The binder covered an exposed β-strand and the adjoining loop of a DUF3617 family protein from Duganella. It was a 70-residue minibinder whose third strand paired with that target strand, while its first helix and flanking loops lay alongside. All structures and binding effects were computed, not measured.

Target sequence: MFIKRLMFASLIVSPMLVSAATVQCPAFIPASAIQLSDTQAGWVPYVASPLYLHAAAPMSGPPEMKGDLADFKESRSKKEWSYTYALEGTFPQGKWLQCTYGERNQVTLSRRLPDDTQECKFTYRKGAKAGQHDITTLCR

Starting binder, the initial baseline: QSKVFTTEKDGYYIIKLSYIEDGEESANVFKVYLGSYNAREQLERILKKRDDPEVRKEAKKLLKKLDELQ

Modelled complex:
């Protein structure tokens, strides 16, 4: 005579970790990742330094379209400043994150954001190198 | 107390309306490159969404300049 305990297999509803996780700009482009093509004959190219993250912004369309968004909010405190962009509505060529590298904006890396993105906030702190910024991106 | 200023830097026209919010220095910033394919759309969006008369005046100036470039 054995009493079988009926084990209720409860559906363990794991709390979904609702993360505002957003693709972040890479902090730098390593020198080894930079290739100069179509250089002039007789010249030997050499890339001596990485390019460090300088800026981040959302764009209307891929990088070749240069679809800068004009309207944003700036906020500044002692050691941090931020830019907030409203992204509501449909962008015909998509909503894109553009990461800009070098003190003179020499190179960009871009990738597409989800089409339902409503807002992005970019929080800046000074980085270790001249013109380098540590940028935290939060899109929702 | 809001302040508006306009400048040009590196081919960008910047209109900035500055104010204090929750003890922080804040601004609404309008930064336009007139060579951008969407420059007109961005300037027209500013005129639809913003009521500040100096911001609107500066945006209208940039629309006129854009028309002259096209």

The first candidate combined V29I and Y37L. Val29, in the third strand, paired with and rested against target Phe72; loop residue Tyr37 hydrogen-bonded to target Ser60 and Gln93 and covered Met65 and Gly67. The substitutions were neutral for predicted affinity. Ile29 kept valine's contacts, whereas Leu37 only grazed Met65, suggesting that the tyrosine's bonds were dispensable or their loss was offset.

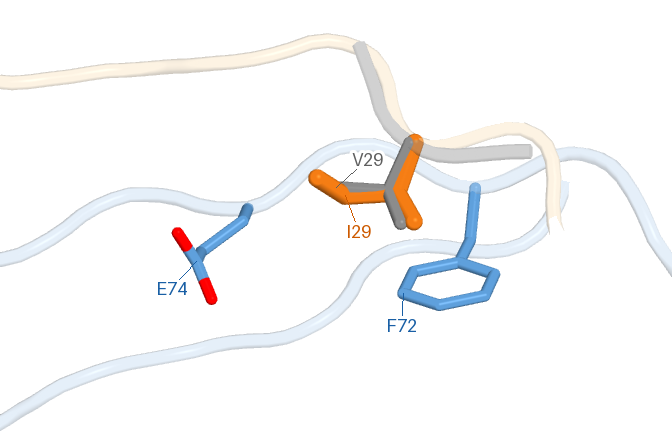
V29I beside target Phe72 and Glu74, with the old side chain gray, the new one orange and target residues blue. Here and below, any dashes link polar atoms that lie close in one sampled model; the description keeps to bonds found in a majority of the models.

Next came E21A and F30Y. Second-strand Glu21 formed a salt bridge with target Lys73, and third-strand Phe30 lay against target Asp71. Predicted binding worsened greatly. Tyr30 retained its contact, but the bridge disappeared, as did binder Ser26's hydrogen bond to target Ser75. Either substitution could have been responsible.

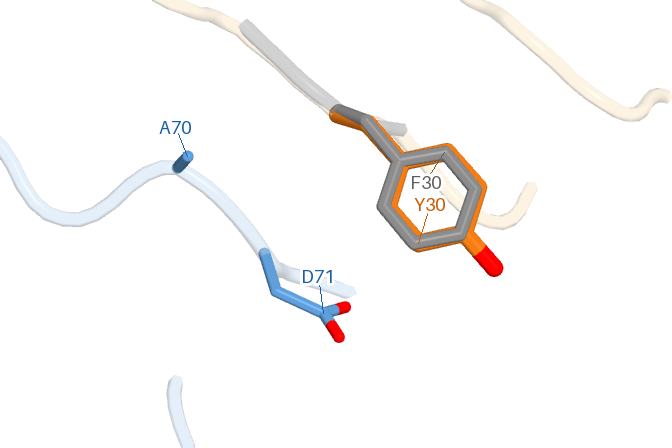
F30Y near target Ala70 and Asp71.

Y37L was then paired with R50G, altering the tyrosine at target Ser60 and Met65 and a loop arginine bridged to target Asp71. Given both, the binder was expected to bind worse. Neither new residue held a contact, and binder Ser36 and Asn38 released the target loop. Glycine's flexibility, or the combined loss of anchors, may have loosened this flank.

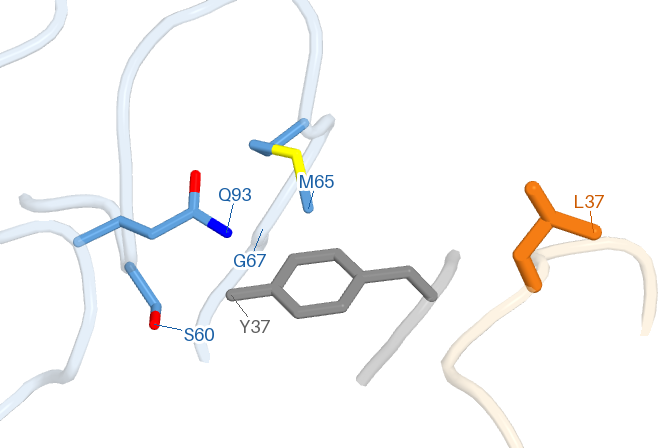
Y37L among target Ser60, Met65, Gly67 and Gln93.

V29N replaced the valine resting on target Phe72. When it was introduced, predicted binding weakened sharply, and the binder could not be placed reliably. Unlike valine and isoleucine, asparagine is polar and a poor strand former, so it probably suited neither the aromatic neighbour nor the backbone pairing.

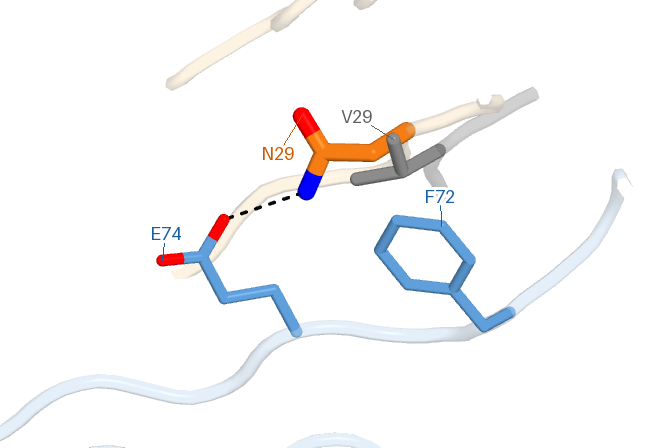
V29N beside target Phe72 and Glu74.

R50S exchanged the arginine bridged to target Asp71. For modelled binding, it was neutral. Ser50 made no lasting contact, but binder Arg45 took up a bridge to Asp71, which plausibly compensated.

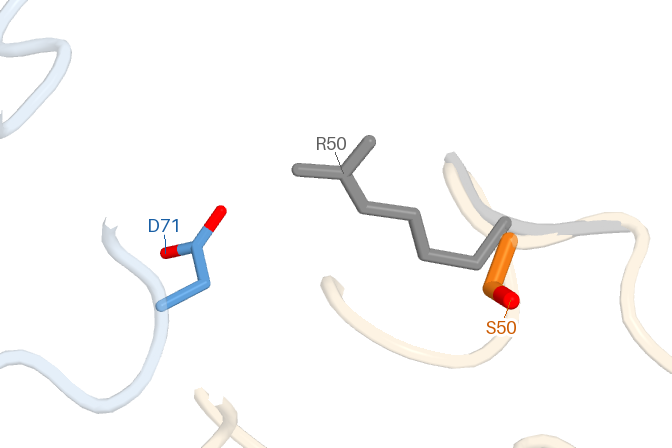
R50S near target Asp71.

Another candidate joined Q42I with R50Y. Gln42, in the first helix, touched target Leu69 and Ala70 and hydrogen-bonded to the latter's backbone; Arg50 bridged to Asp71. Against the baseline, the pair was computed to be worse. Ile42 kept only the Ala70 packing, Tyr50 skimmed Asp71, and several hydrogen bonds elsewhere vanished. Because binder Lys49 gained a bridge to Asp71, loss of the glutamine's amide was a plausible, though unisolated, cause.

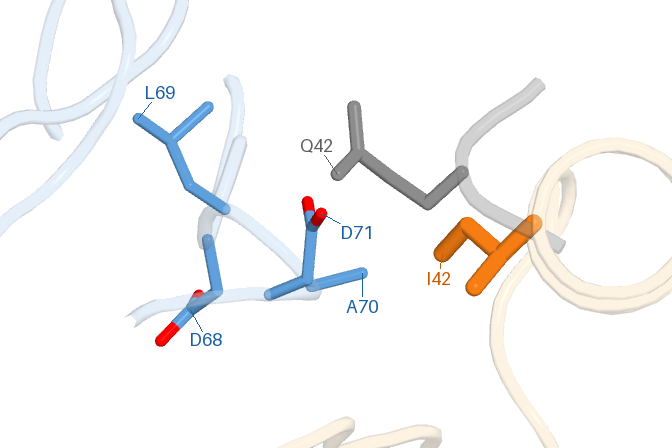
Q42I beside target Asp68, Leu69, Ala70 and Asp71.

N28Y and V32Y enlarged third-strand residues at the interface's margin, Asn28 by target Phe72 and Lys73, and Val32 by target Ala70. The substitutions greatly reduced predicted affinity. The tyrosines packed against Lys73 and Ala70, respectively, so the contacts did not explain the decline.

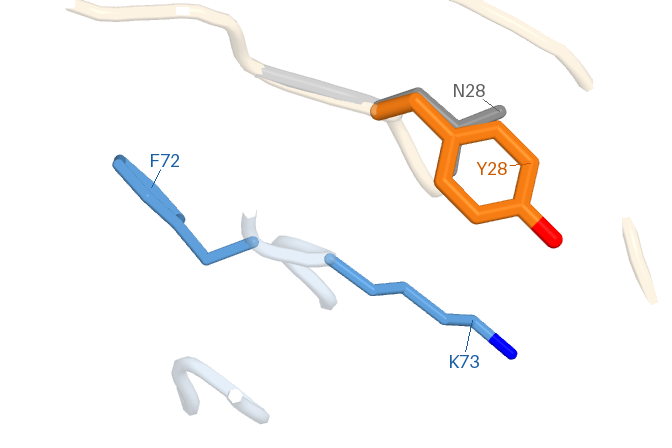
N28Y near target Phe72 and Lys73.

K31I concerned a third-strand lysine that paired with the backbone of target Ala70 and leaned on Phe72. Predicted binding held. Ile31 preserved both interactions, suggesting that the charge was unnecessary. Binder Arg45 gained hydrogen bonds to the target backbone at Ala86 and Glu88, while binder Tyr12 and Ser36 lost theirs to the target loop.

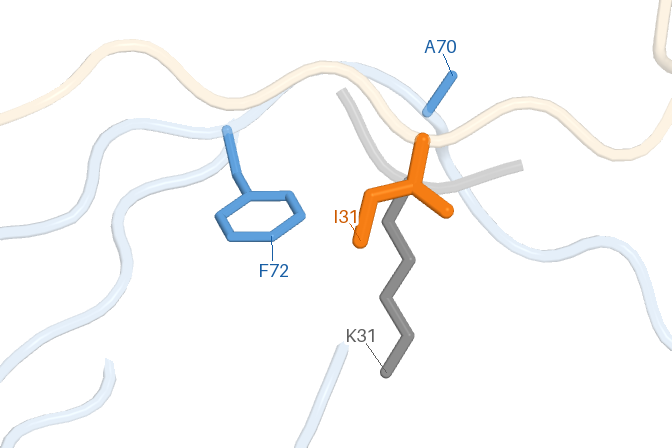
K31I beside target Ala70 and Phe72.

S26G removed a third-strand hydroxyl that hydrogen-bonded to target Ser75. With this substitution, the binder was expected to bind worse. Gly26 only brushed target Glu74 and Ser75; the missing bond and a floppier strand may both have contributed.

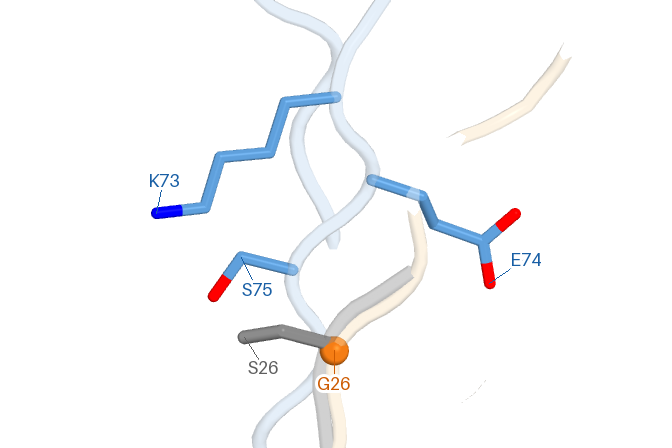
S26G opposite target Lys73, Glu74 and Ser75.

N28S and F30P changed the asparagine bordering target Phe72 and Lys73 and the phenylalanine on target Asp71. Once they were introduced, modelled binding weakened severely, and no dependable complex emerged. Proline lacks an amide hydrogen and distorts strands, making it the likelier cause, although it was not tested alone.

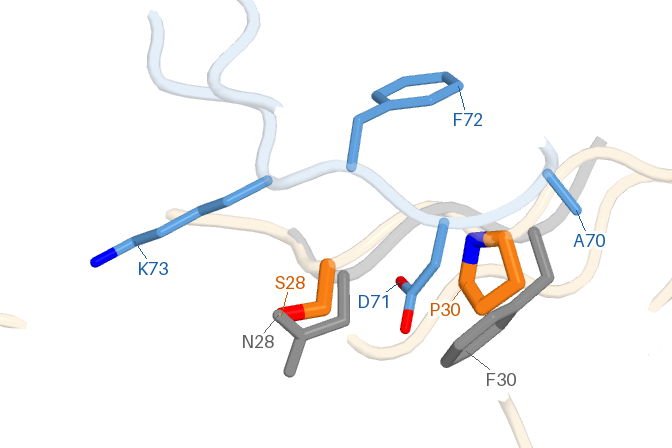
F30P and N28S along target Ala70, Asp71, Phe72 and Lys73.

E24K reversed a charge at the start of the third strand, where Glu24 grazed target Ser75, Arg76 and Ser77. For predicted binding, it was beneficial, and this candidate replaced the starting design as the baseline. Lys24 merely brushed Ser75 and Arg76, so direct contacts offered no explanation. It may have eased repulsion among the binder's acidic residues around this turn.

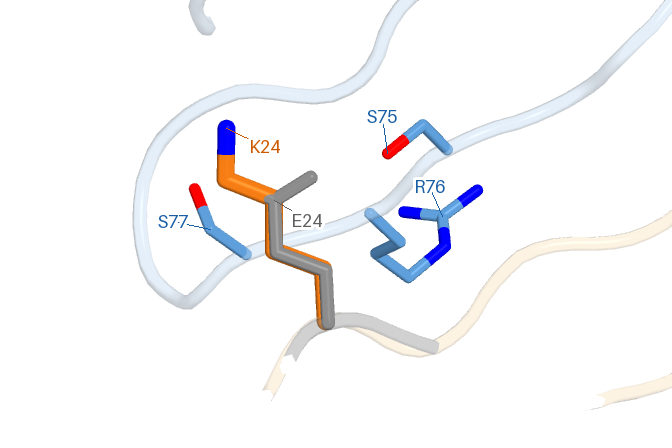
E24K near target Ser75, Arg76 and Ser77.

K31V replaced a lysine that, in this baseline, held only its backbone pairing with target Ala70. The candidate was computed to be worse than the baseline. Val31 kept the pairing and added packing on target Phe72, but binder Ser26 lost its bond to Ser75. Local contacts did not explain why valine fell short where isoleucine had earlier been tolerated.

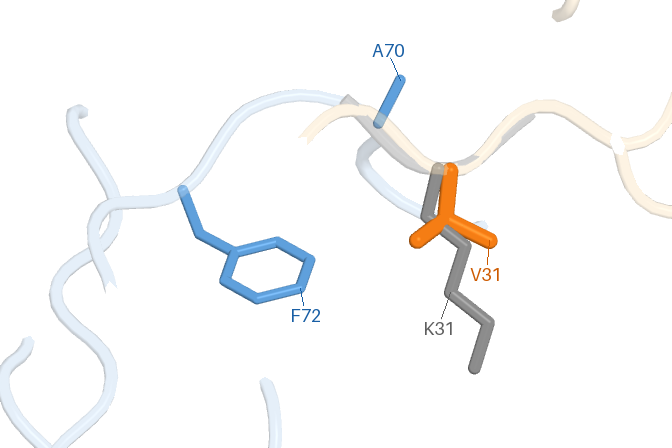
K31V beside target Ala70 and Phe72.

S26A and R50S removed the hydroxyl bonded to target Ser75 and the arginine bridged to target Asp71. The substitutions reduced predicted affinity. Ala26 only skimmed target Glu74 and Ser75, and Ser50 held no contact. Since R50S had been neutral in the starting design, the alanine was the more probable cause.

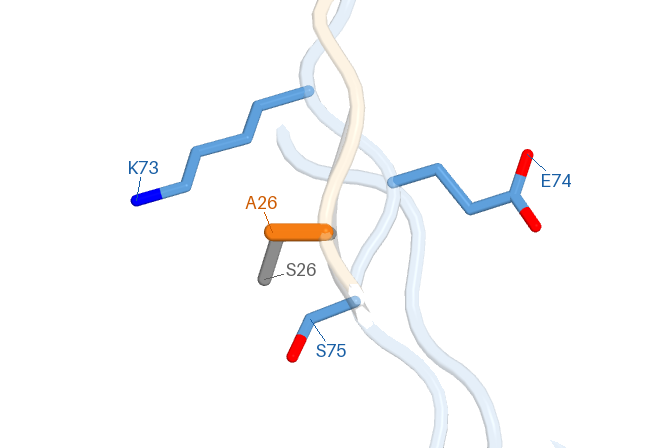
S26A opposite target Lys73, Glu74 and Ser75.

K16H and F30R were examined together. Second-strand Lys16 bridged to target Glu74, while Phe30 now lightly touched target Ala70 and Asp71. Predicted binding worsened drastically, leaving the binder's placement uncertain. Histidine, shorter and mostly uncharged, may have failed to sustain the bridge, or the binder's fold may have needed the phenyl ring.

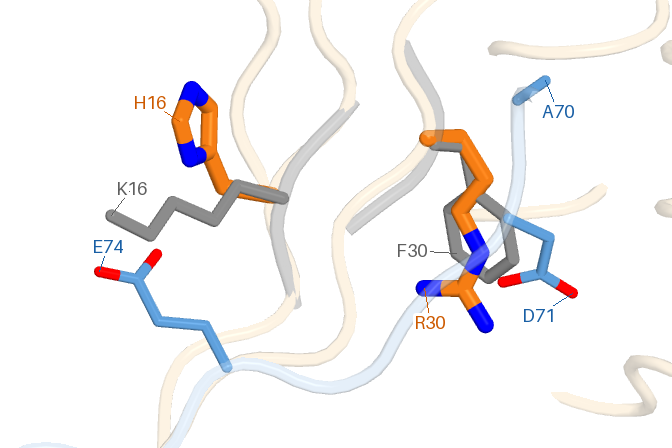
F30R and K16H near target Ala70, Asp71 and Glu74.

N28E and D51K altered the asparagine bordering target Phe72 and Lys73 and a loop aspartate without a stable target contact. Given both, the binder was expected to bind better, and it became the baseline. Glu28 only grazed Phe72 and Lys51 stayed unengaged, while binder Ser26 lost its bond to Ser75 and Gln42 its packing on target Leu69. The contacts did not explain the gain; longer-range attraction to target Lys73 or Asp71 was possible, but neither substitution could be credited separately.

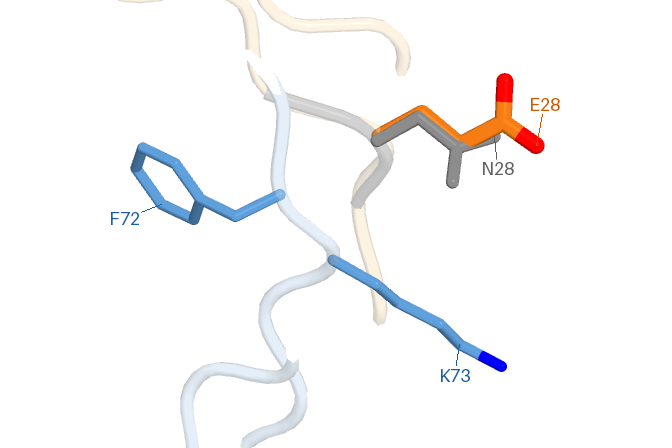
N28E near target Phe72 and Lys73.

S26A was also combined with A59I. Ser26 now only brushed target Glu74 and Ser75, and Ala59, in the second helix, had no persistent target contact. With these introduced, predicted binding weakened. Ala26 remained marginal and Ile59 unengaged, although binder Gln42 regained target Leu69. With no Ser75 bond left to lose, serine may simply have suited this strand better, or isoleucine may have crowded the fold.

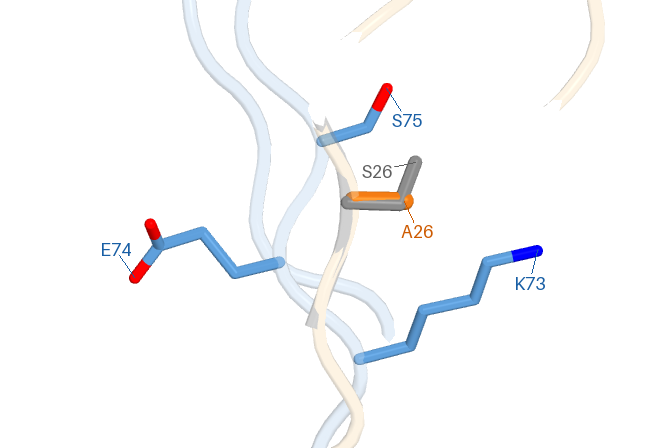
S26A alongside target Lys73, Glu74 and Ser75.

The best design thus carried E24K, N28E and D51K. It was predicted to bind far better than the starting design, with a confidently modelled interface.

Final sequence: QSKVFTTEKDGYYIIKLSYIEDGKESAEVFKVYLGSYNAREQLERILKKRKDPEVRKEAKKLLKKLDELQ

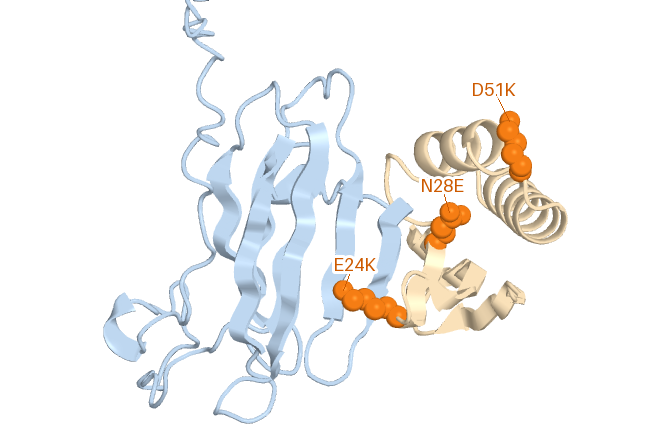
The final complex, with the target pale blue, the binder pale orange and the side chains changed by E24K, N28E and D51K as orange spheres.

Overall, the predictions favored an intact strand pairing binder residues 25, 27, 29 and 31 with target Arg76, Glu74, Phe72 and Ala70, with a β-branched hydrophobic side chain at 29. Complementary charges surrounded it: binder Lys16 and Glu21 met target Glu74 and Lys73, and binder Arg45, Lys49 and Arg50 met target Glu88 and Asp71, although Arg50 alone could give way to serine. Binder Tyr37, Asn38 and Gln42 held the target loop, the latter two hydrogen-bonding to its backbone.

At the margins, the predictions favored lysine at 24, serine at 26, and glutamate at 28 together with lysine at 51. They disfavored asparagine at 29, glycine at 26 and valine at 31. Every candidate that replaced Lys16, Glu21, Phe30 or Gln42, put alanine at 26, or placed tyrosines at 28 and 32 also fared worse, though each of those changes was seen only in combination.